# Side-chain changes in a nanobody directed at ribosomal protein uL11

The nanobody covers a two-part surface on large ribosomal subunit protein uL11 of the dog, Canis lupus familiaris. One part is a helix and the loop leading into it, where charged side chains lie near an exposed leucine. The other is a neighboring patch of strands and loops.

Target sequence: MPPKFDPNEIKVVYLRCTGGEVGATSALAPKIGPLGLSPKKVGDDIAKATGDWKGLRITVKLTIQNRQAQIEVVPSASALIIKALKEPPRDRKKQKNIKHSGNITFDEIVNIARQMRHRSLARELSGTIKEILGTAQSVGCNVDGRHPHDIIDDINSGAVECPAS

Starting nanobody: QLQLVESGGGLVQPGGSLRLSCEASGSTDGIDAMAWYRQAPGKQRELVAWIMINGVTNYADSVKGRFTISRDNAKNTVYLQMNSLRPEDTAIYYCAARKEDPEDPAIHWGKGTPVTVSS

Structure prediction before any mutation:
Amino acid sequence: MPPKFDPNEIKVVYLRCTGGEVGATSALAPKIGPLGLSPKKVGDDIAKATGDWKGLRITVKLTIQNRQAQIEVVPSASALIIKALKEPPRDRKKQKNIKHSGNITFDEIVNIARQMRHRSLARELSGTIKEILGTAQSVGCNVDGRHPHDIIDDINSGAVECPAS
Amino acid sequence: QLQLVESGGGLVQPGGSLRLSCEASGSTDGIDAMAWYRQAPGKQRELVAWIMINGVTNYADSVKGRFTISRDNAKNTVYLQMNSLRPEDTAIYYCAARKEDPEDPAIHWGKGTPVTVSS
């Protein structure tokens, strides 16, 4: 016997979407309809809440209580890097596995590392910075005009100093 | 569910070598990094080394030049080659894994394998 949903109970739902776009209501309905929410309204609200992420595939977290949803973008490290590159959305239908060729600053890498500390395997921020540089390498962008691995090597040797926090 | 099993620990003399292995099994999709941690008696667990799926590594200062982390992505297995072992390396060594999944934010832990370095 399935339990009835209590609208005062907090429920959390994670959804993949394309930022700034209104998703198909048929994709939303199975996940949120049983929780007492309108798929159309939630889809519109997601599109509004994800406007800064236009064209990027991202995860949103819906915190549902009292028949209302609060929407939070939960970005991956790669999504944060791609957003910092400020590149226009790519046409995925014409090309697959597009590598980004842009450049971001080391300060932007550090800021991303601070945002991602909760997911880091490292105890110190310098280790988290190396994790983000590793992601930048996979994305295919440069950092301060250099290949990310060269910066990782300089951090390891002590030639580049990282903030403690 | 994700399971991590460590092996290769034991008793070794100072200056000796050991190779630890950690095999991930079960729900292994999405693992983007693996690591070795250690906990000595009366101390907090500390990071020893980590490795990303793309091969980027990081080491604690206390083990640089002596320990090497490596990974076989096809087998979801991570290794720690420990050379020039010292008594202060004595600890329980734990494997850890992280998934790139916002719904699974926790670091996953093995049960550990003990390493004793003494004459």

Numbering is sequential along each chain and follows no antibody scheme. Target residues are labeled as such, and all others belong to the binder, whose variable loops are CDR1, CDR2 and CDR3. All structures and binding outcomes here are computed rather than measured. Each mutant is built from and compared with the baseline, the best design up to that point.

## 1. W50N and N54T

With W50N and N54T in place in CDR2, predicted binding falls. W50 lies against target L121, K130 and E131, whereas the smaller asparagine keeps L121, hydrogen-bonds to E131 and loses K130. T54 still touches target G134 and S138 but lacks the hydrogen bonds N54 makes to them. Either loss could be responsible, and the starting design remains the baseline.

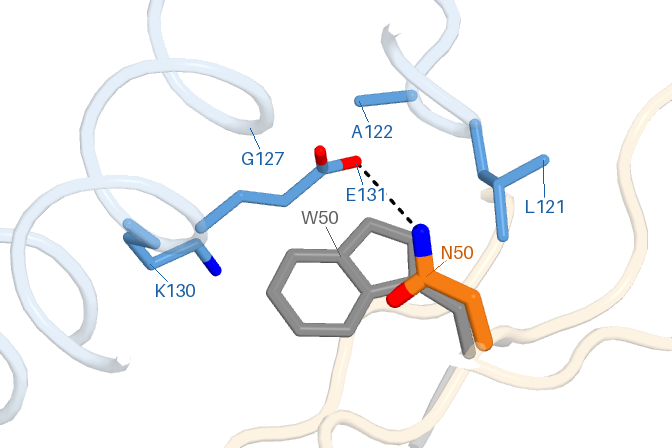
W50N near target L121, K130 and E131, with the old side chain gray, the new one orange and target residues blue. Here and below, any dashes link polar atoms that lie close in one sampled model; a bond that most other predictions lack is treated as absent in the text.

## 2. E100D

After E100D in CDR3, the binder shows a predicted loss in affinity. E100 only grazes the target, while D100 forms a salt bridge with target R119. However, W50 loses target L121, and N54 loses its hydrogen bond to the target G134 backbone. These shifts may outweigh the new charge pair, and the change is dropped.

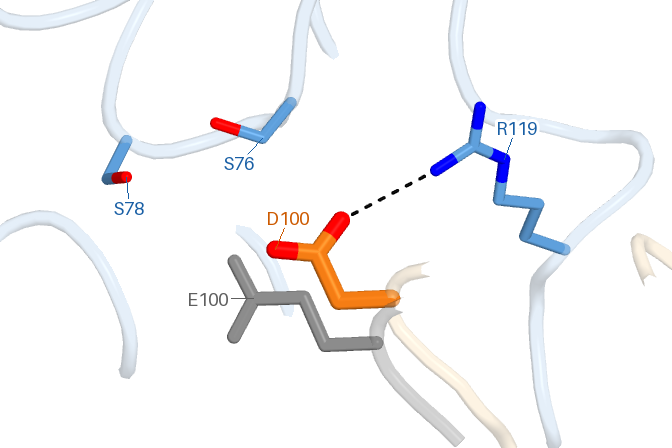
E100D beside target S76, S78 and R119.

## 3. N58D and P105L

Where N58D in CDR2 and P105L in CDR3 are made, modelled affinity climbs. The negative charge of D58 turns a hydrogen bond with target K130 into a salt bridge. P105 scarcely reaches target R119, but L105 rests against it and hydrogen-bonds to it through the binder backbone. Either change could account for the gain, and both enter the baseline.

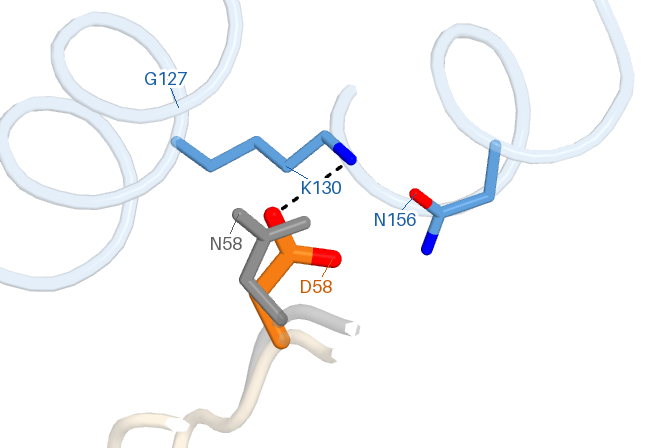
N58D beside target G127, K130 and N156.

## 4. D29S and P102A

Bearing D29S in CDR1 and P102A in CDR3, the binder is predicted to bind slightly more strongly. Neither residue at position 29 makes a lasting target contact. A102 retains proline's contact with target T59 and adds target R16, perhaps because the loop is less constrained. Their contributions are not separated here, and both are carried forward.

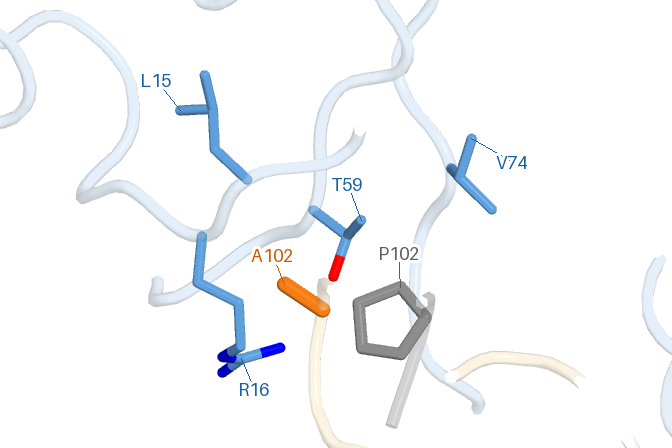
P102A among target L15, R16, T59 and V74.

## 5. K99Y and A102P

With K99Y and A102P in CDR3, computed binding stays about level. Position 99 bonds to target R119 through the binder backbone, which tyrosine supplies just as lysine does. P102 keeps target T59 and trades target R16 for V74, apparently an even exchange. The baseline stands.

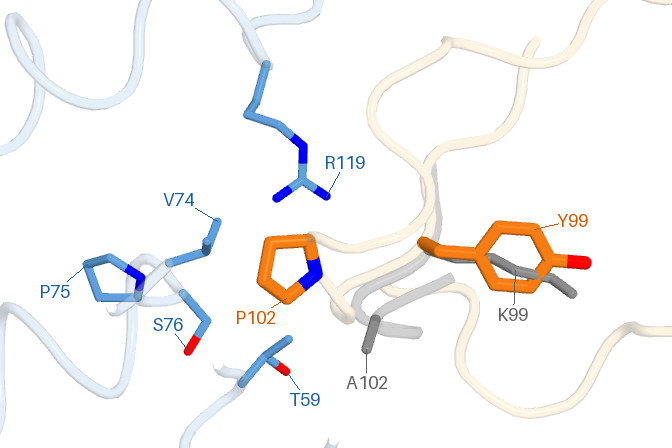
A102P and K99Y near target T59, V74 and R119, with the old binder overlaid on the new pose.

## 6. D101E and E103W

After D101E and E103W in CDR3, predicted affinity is roughly on a par with the baseline. Either acid at position 101 only brushes target R16. W103 spreads across target Y14, T59, V74, P75, S76 and R119, adding hydrogen bonds, but gives up the salt bridge from E103 to target K31. The broader contact may merely offset that loss, and neither change is kept.

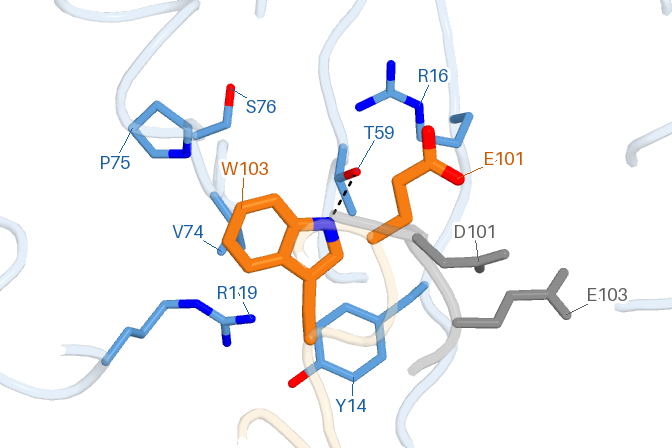
E103W and D101E near target Y14, R16, T59 and R119, with the old binder overlaid on the new pose.

## 7. E100D and L105E

Where E100D and L105E are made in CDR3, modelled affinity is essentially preserved. D100 gains a backbone hydrogen bond to target R119, while position 105 loses its own. E105 instead hydrogen-bonds to target Y14 and touches target V74, and D101 pairs with target R16. Gains and losses appear to cancel, leaving the baseline as it is.

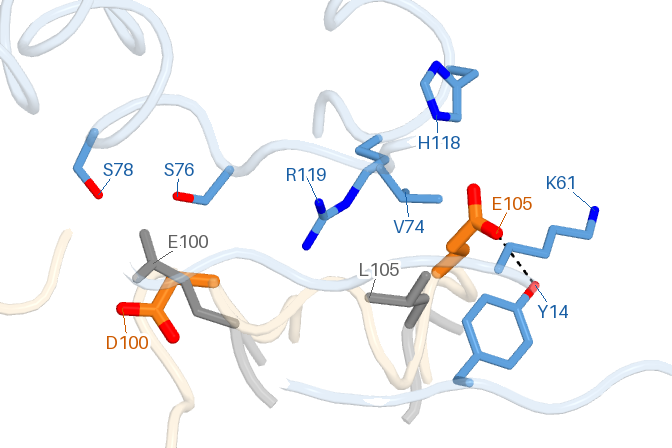
L105E and E100D beside target Y14, V74 and R119.

## 8. A33R

Bearing A33R in CDR1, the binder is expected to bind more strongly. Alanine hardly reaches target L121. The longer, positive arginine lies against it, forms a salt bridge with target E131 and hydrogen-bonds to target T135. R98 gives up its own bridge to that glutamate, and D101 gains hydrogen bonds to target S76 and S78, so the benefit may be partly indirect. A33R joins the baseline.

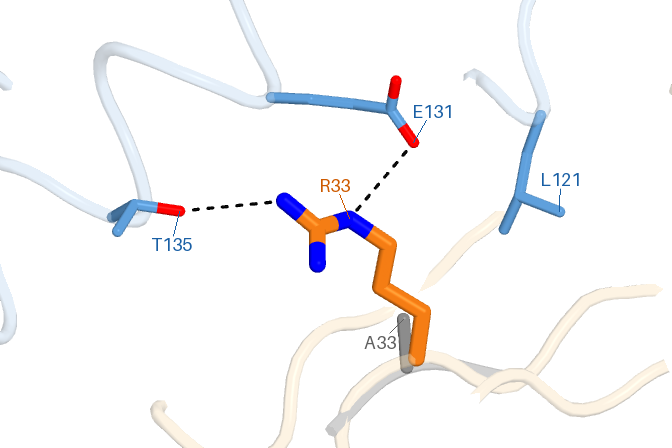
A33R beside target L121, E131 and T135.

## 9. S29D and A102P

With S29D in CDR1 and A102P in CDR3, predicted binding falls sharply. Position 29 still has no stable contact. P102 touches target Y14, T59 and V74 but lacks alanine's backbone hydrogen bond to target T59, and framework Y37 loses its bond to the target L121 backbone. Proline is tolerated in mutant 5, where A102 has no such bond to lose, so its cost may depend on the loop's present arrangement. Neither reversal is kept.

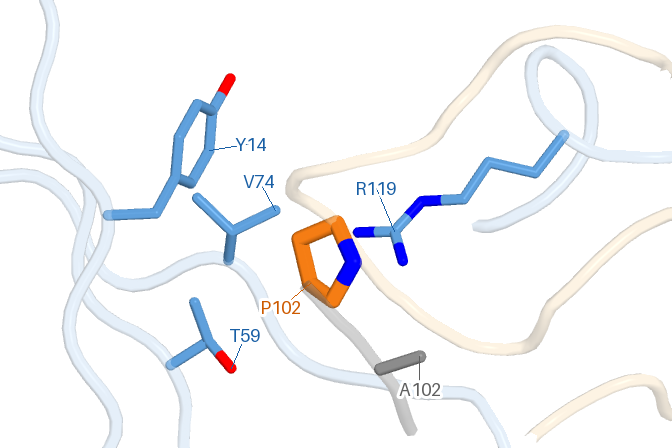
A102P near target Y14, T59 and V74, with the old binder overlaid on the new pose.

## 10. R33I

After R33I in CDR1, computed affinity roughly matches the baseline. Isoleucine loses the polar links to target E131 and T135 but keeps target L121, while framework Q44 and R45 gain hydrogen bonds to target R123. Covering the leucine may therefore matter more than charge, or the new bonds may compensate. R33 stays.

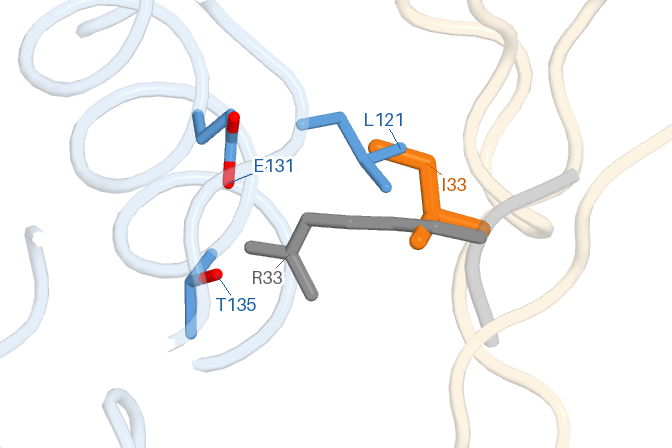
R33I beside target L121, E131 and T135.

## 11. E100D and L105E with R33 present

Where E100D and L105E are made in the current CDR3, predicted affinity drops steeply. D100 again bonds through its backbone to target R119. E105 replaces leucine's nonpolar contacts with target Y14 and V74 by a hydrogen bond to that tyrosine, and R33 and M52 both lose target T135. The same pair is about neutral in mutant 7, suggesting that the interface formed with R33 is less tolerant of it. The pair is discarded.

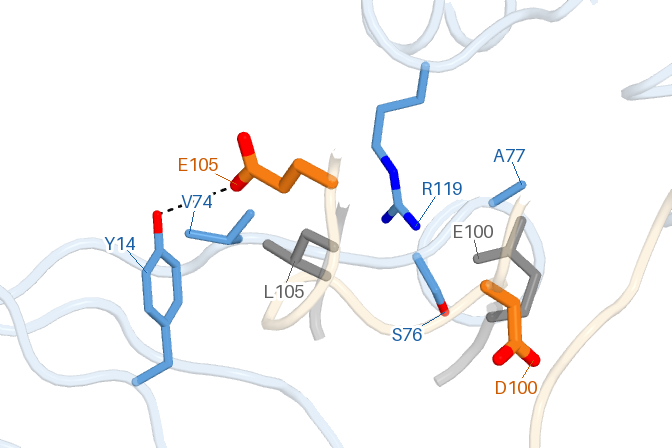
L105E and E100D near target Y14, V74, S76 and R119.

## 12. A102Y

Bearing A102Y in CDR3, the binder is modelled to bind far less strongly. Tyrosine makes only glancing contact with target T59, and the backbone hydrogen bond there disappears. D101 also loses target S78, and R33 and M52 lose target T135. The bulky ring probably displaces the loop, and A102 is retained.

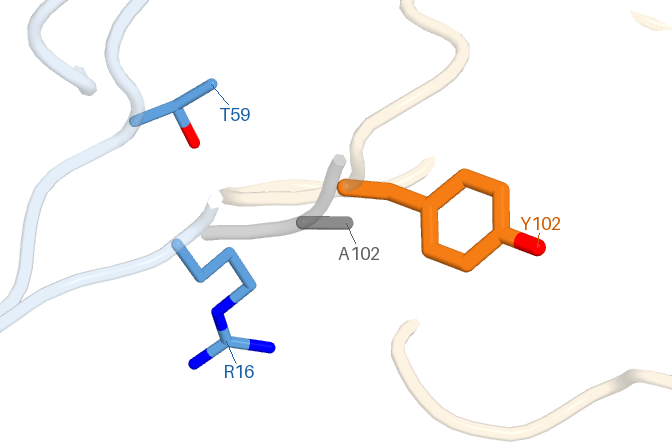
A102Y beside target R16 and T59.

## 13. K99E and L105E

With K99E and L105E in CDR3, predicted binding falls a long way. Position 99 remains at the fringe of target R119. E105 keeps target V74 and reaches target H118 and R119 but leaves target Y14, while A102 loses its bond to target T59. Extra negative charge may unsettle this already acidic loop, though neither change is tested alone. The baseline holds.

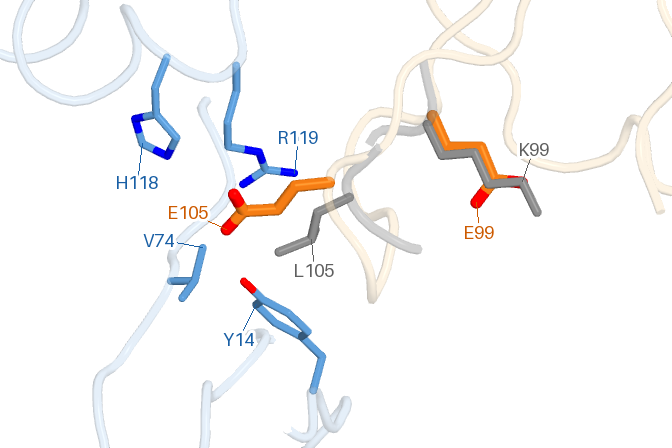
L105E and K99E among target Y14, V74, H118 and R119.

## 14. D58V and D101W

After D58V in CDR2 and D101W in CDR3, the binder shows a large loss in computed affinity. Valine touches target K130 but cannot form a salt bridge. W101 abandons the hydrogen bonds to target S76 and S78 and settles against target R16, C17, R57 and I58. The new contacts seem not to repay the lost polar ones, and both changes are dropped.

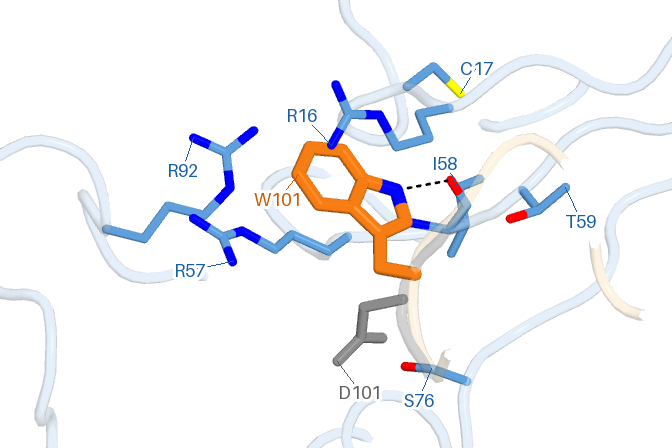
D101W near target R16, C17, R57 and I58.

## 15. S29D and R33I

Where S29D and R33I are made in CDR1, predicted affinity slips slightly. I33 again keeps only target L121, and R98 regains its salt bridge with target E131. Because R33I alone is about neutral, S29D probably carries a small cost, which no direct contact explains. The baseline is unchanged.

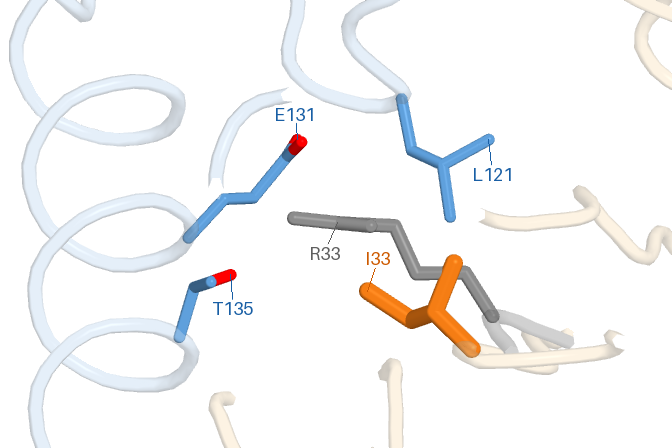
R33I near target L121, E131 and T135.

## What the target wants from a binder

The best design is mutant 8, which carries D29S, A33R, N58D, P102A and P105L. It is predicted to bind far better than the starting nanobody, and its interface is modelled with confidence.

Final sequence: QLQLVESGGGLVQPGGSLRLSCEASGSTSGIDRMAWYRQAPGKQRELVAWIMINGVTDYADSVKGRFTISRDNAKNTVYLQMNSLRPEDTAIYYCAARKEDAEDLAIHWGKGTPVTVSS

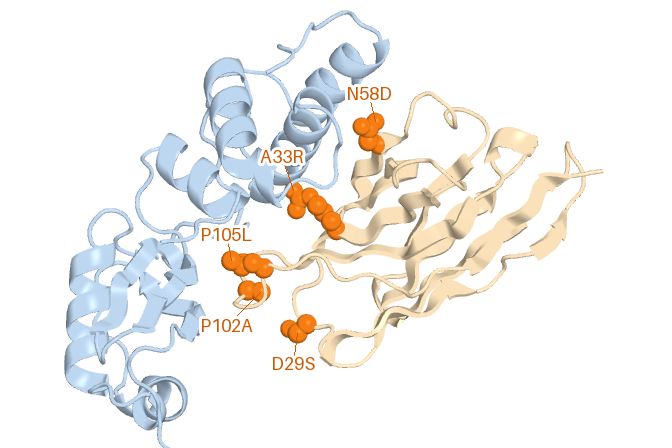
The final complex, with the target pale blue, the binder pale orange and side chains that differ from the start as orange spheres.

Around the target helix and loop, the predictions favor enclosing target L121 with W50, I107 and a substantial side chain at position 33, either arginine or isoleucine. They also favor polar partners nearby: an acid at 58 for target K130, and asparagine at 54 for target G134 and S138.

In CDR3, they favor aspartate at 101 for target S76 and S78, a small residue at 102 whose backbone can bond to target T59, and leucine at 105 against target Y14 and V74. Serine is mildly preferred to aspartate at 29 in CDR1. The preferences at 50, 54, 58, 101 and 105 rest on paired changes and are less certain.

With R33 present, the predictions disfavor tyrosine and probably proline at 102, as well as the tested pairs that place glutamate at 105. They also argue against giving up established polar contacts for bulk, since a larger footprint alone does not reliably raise predicted affinity.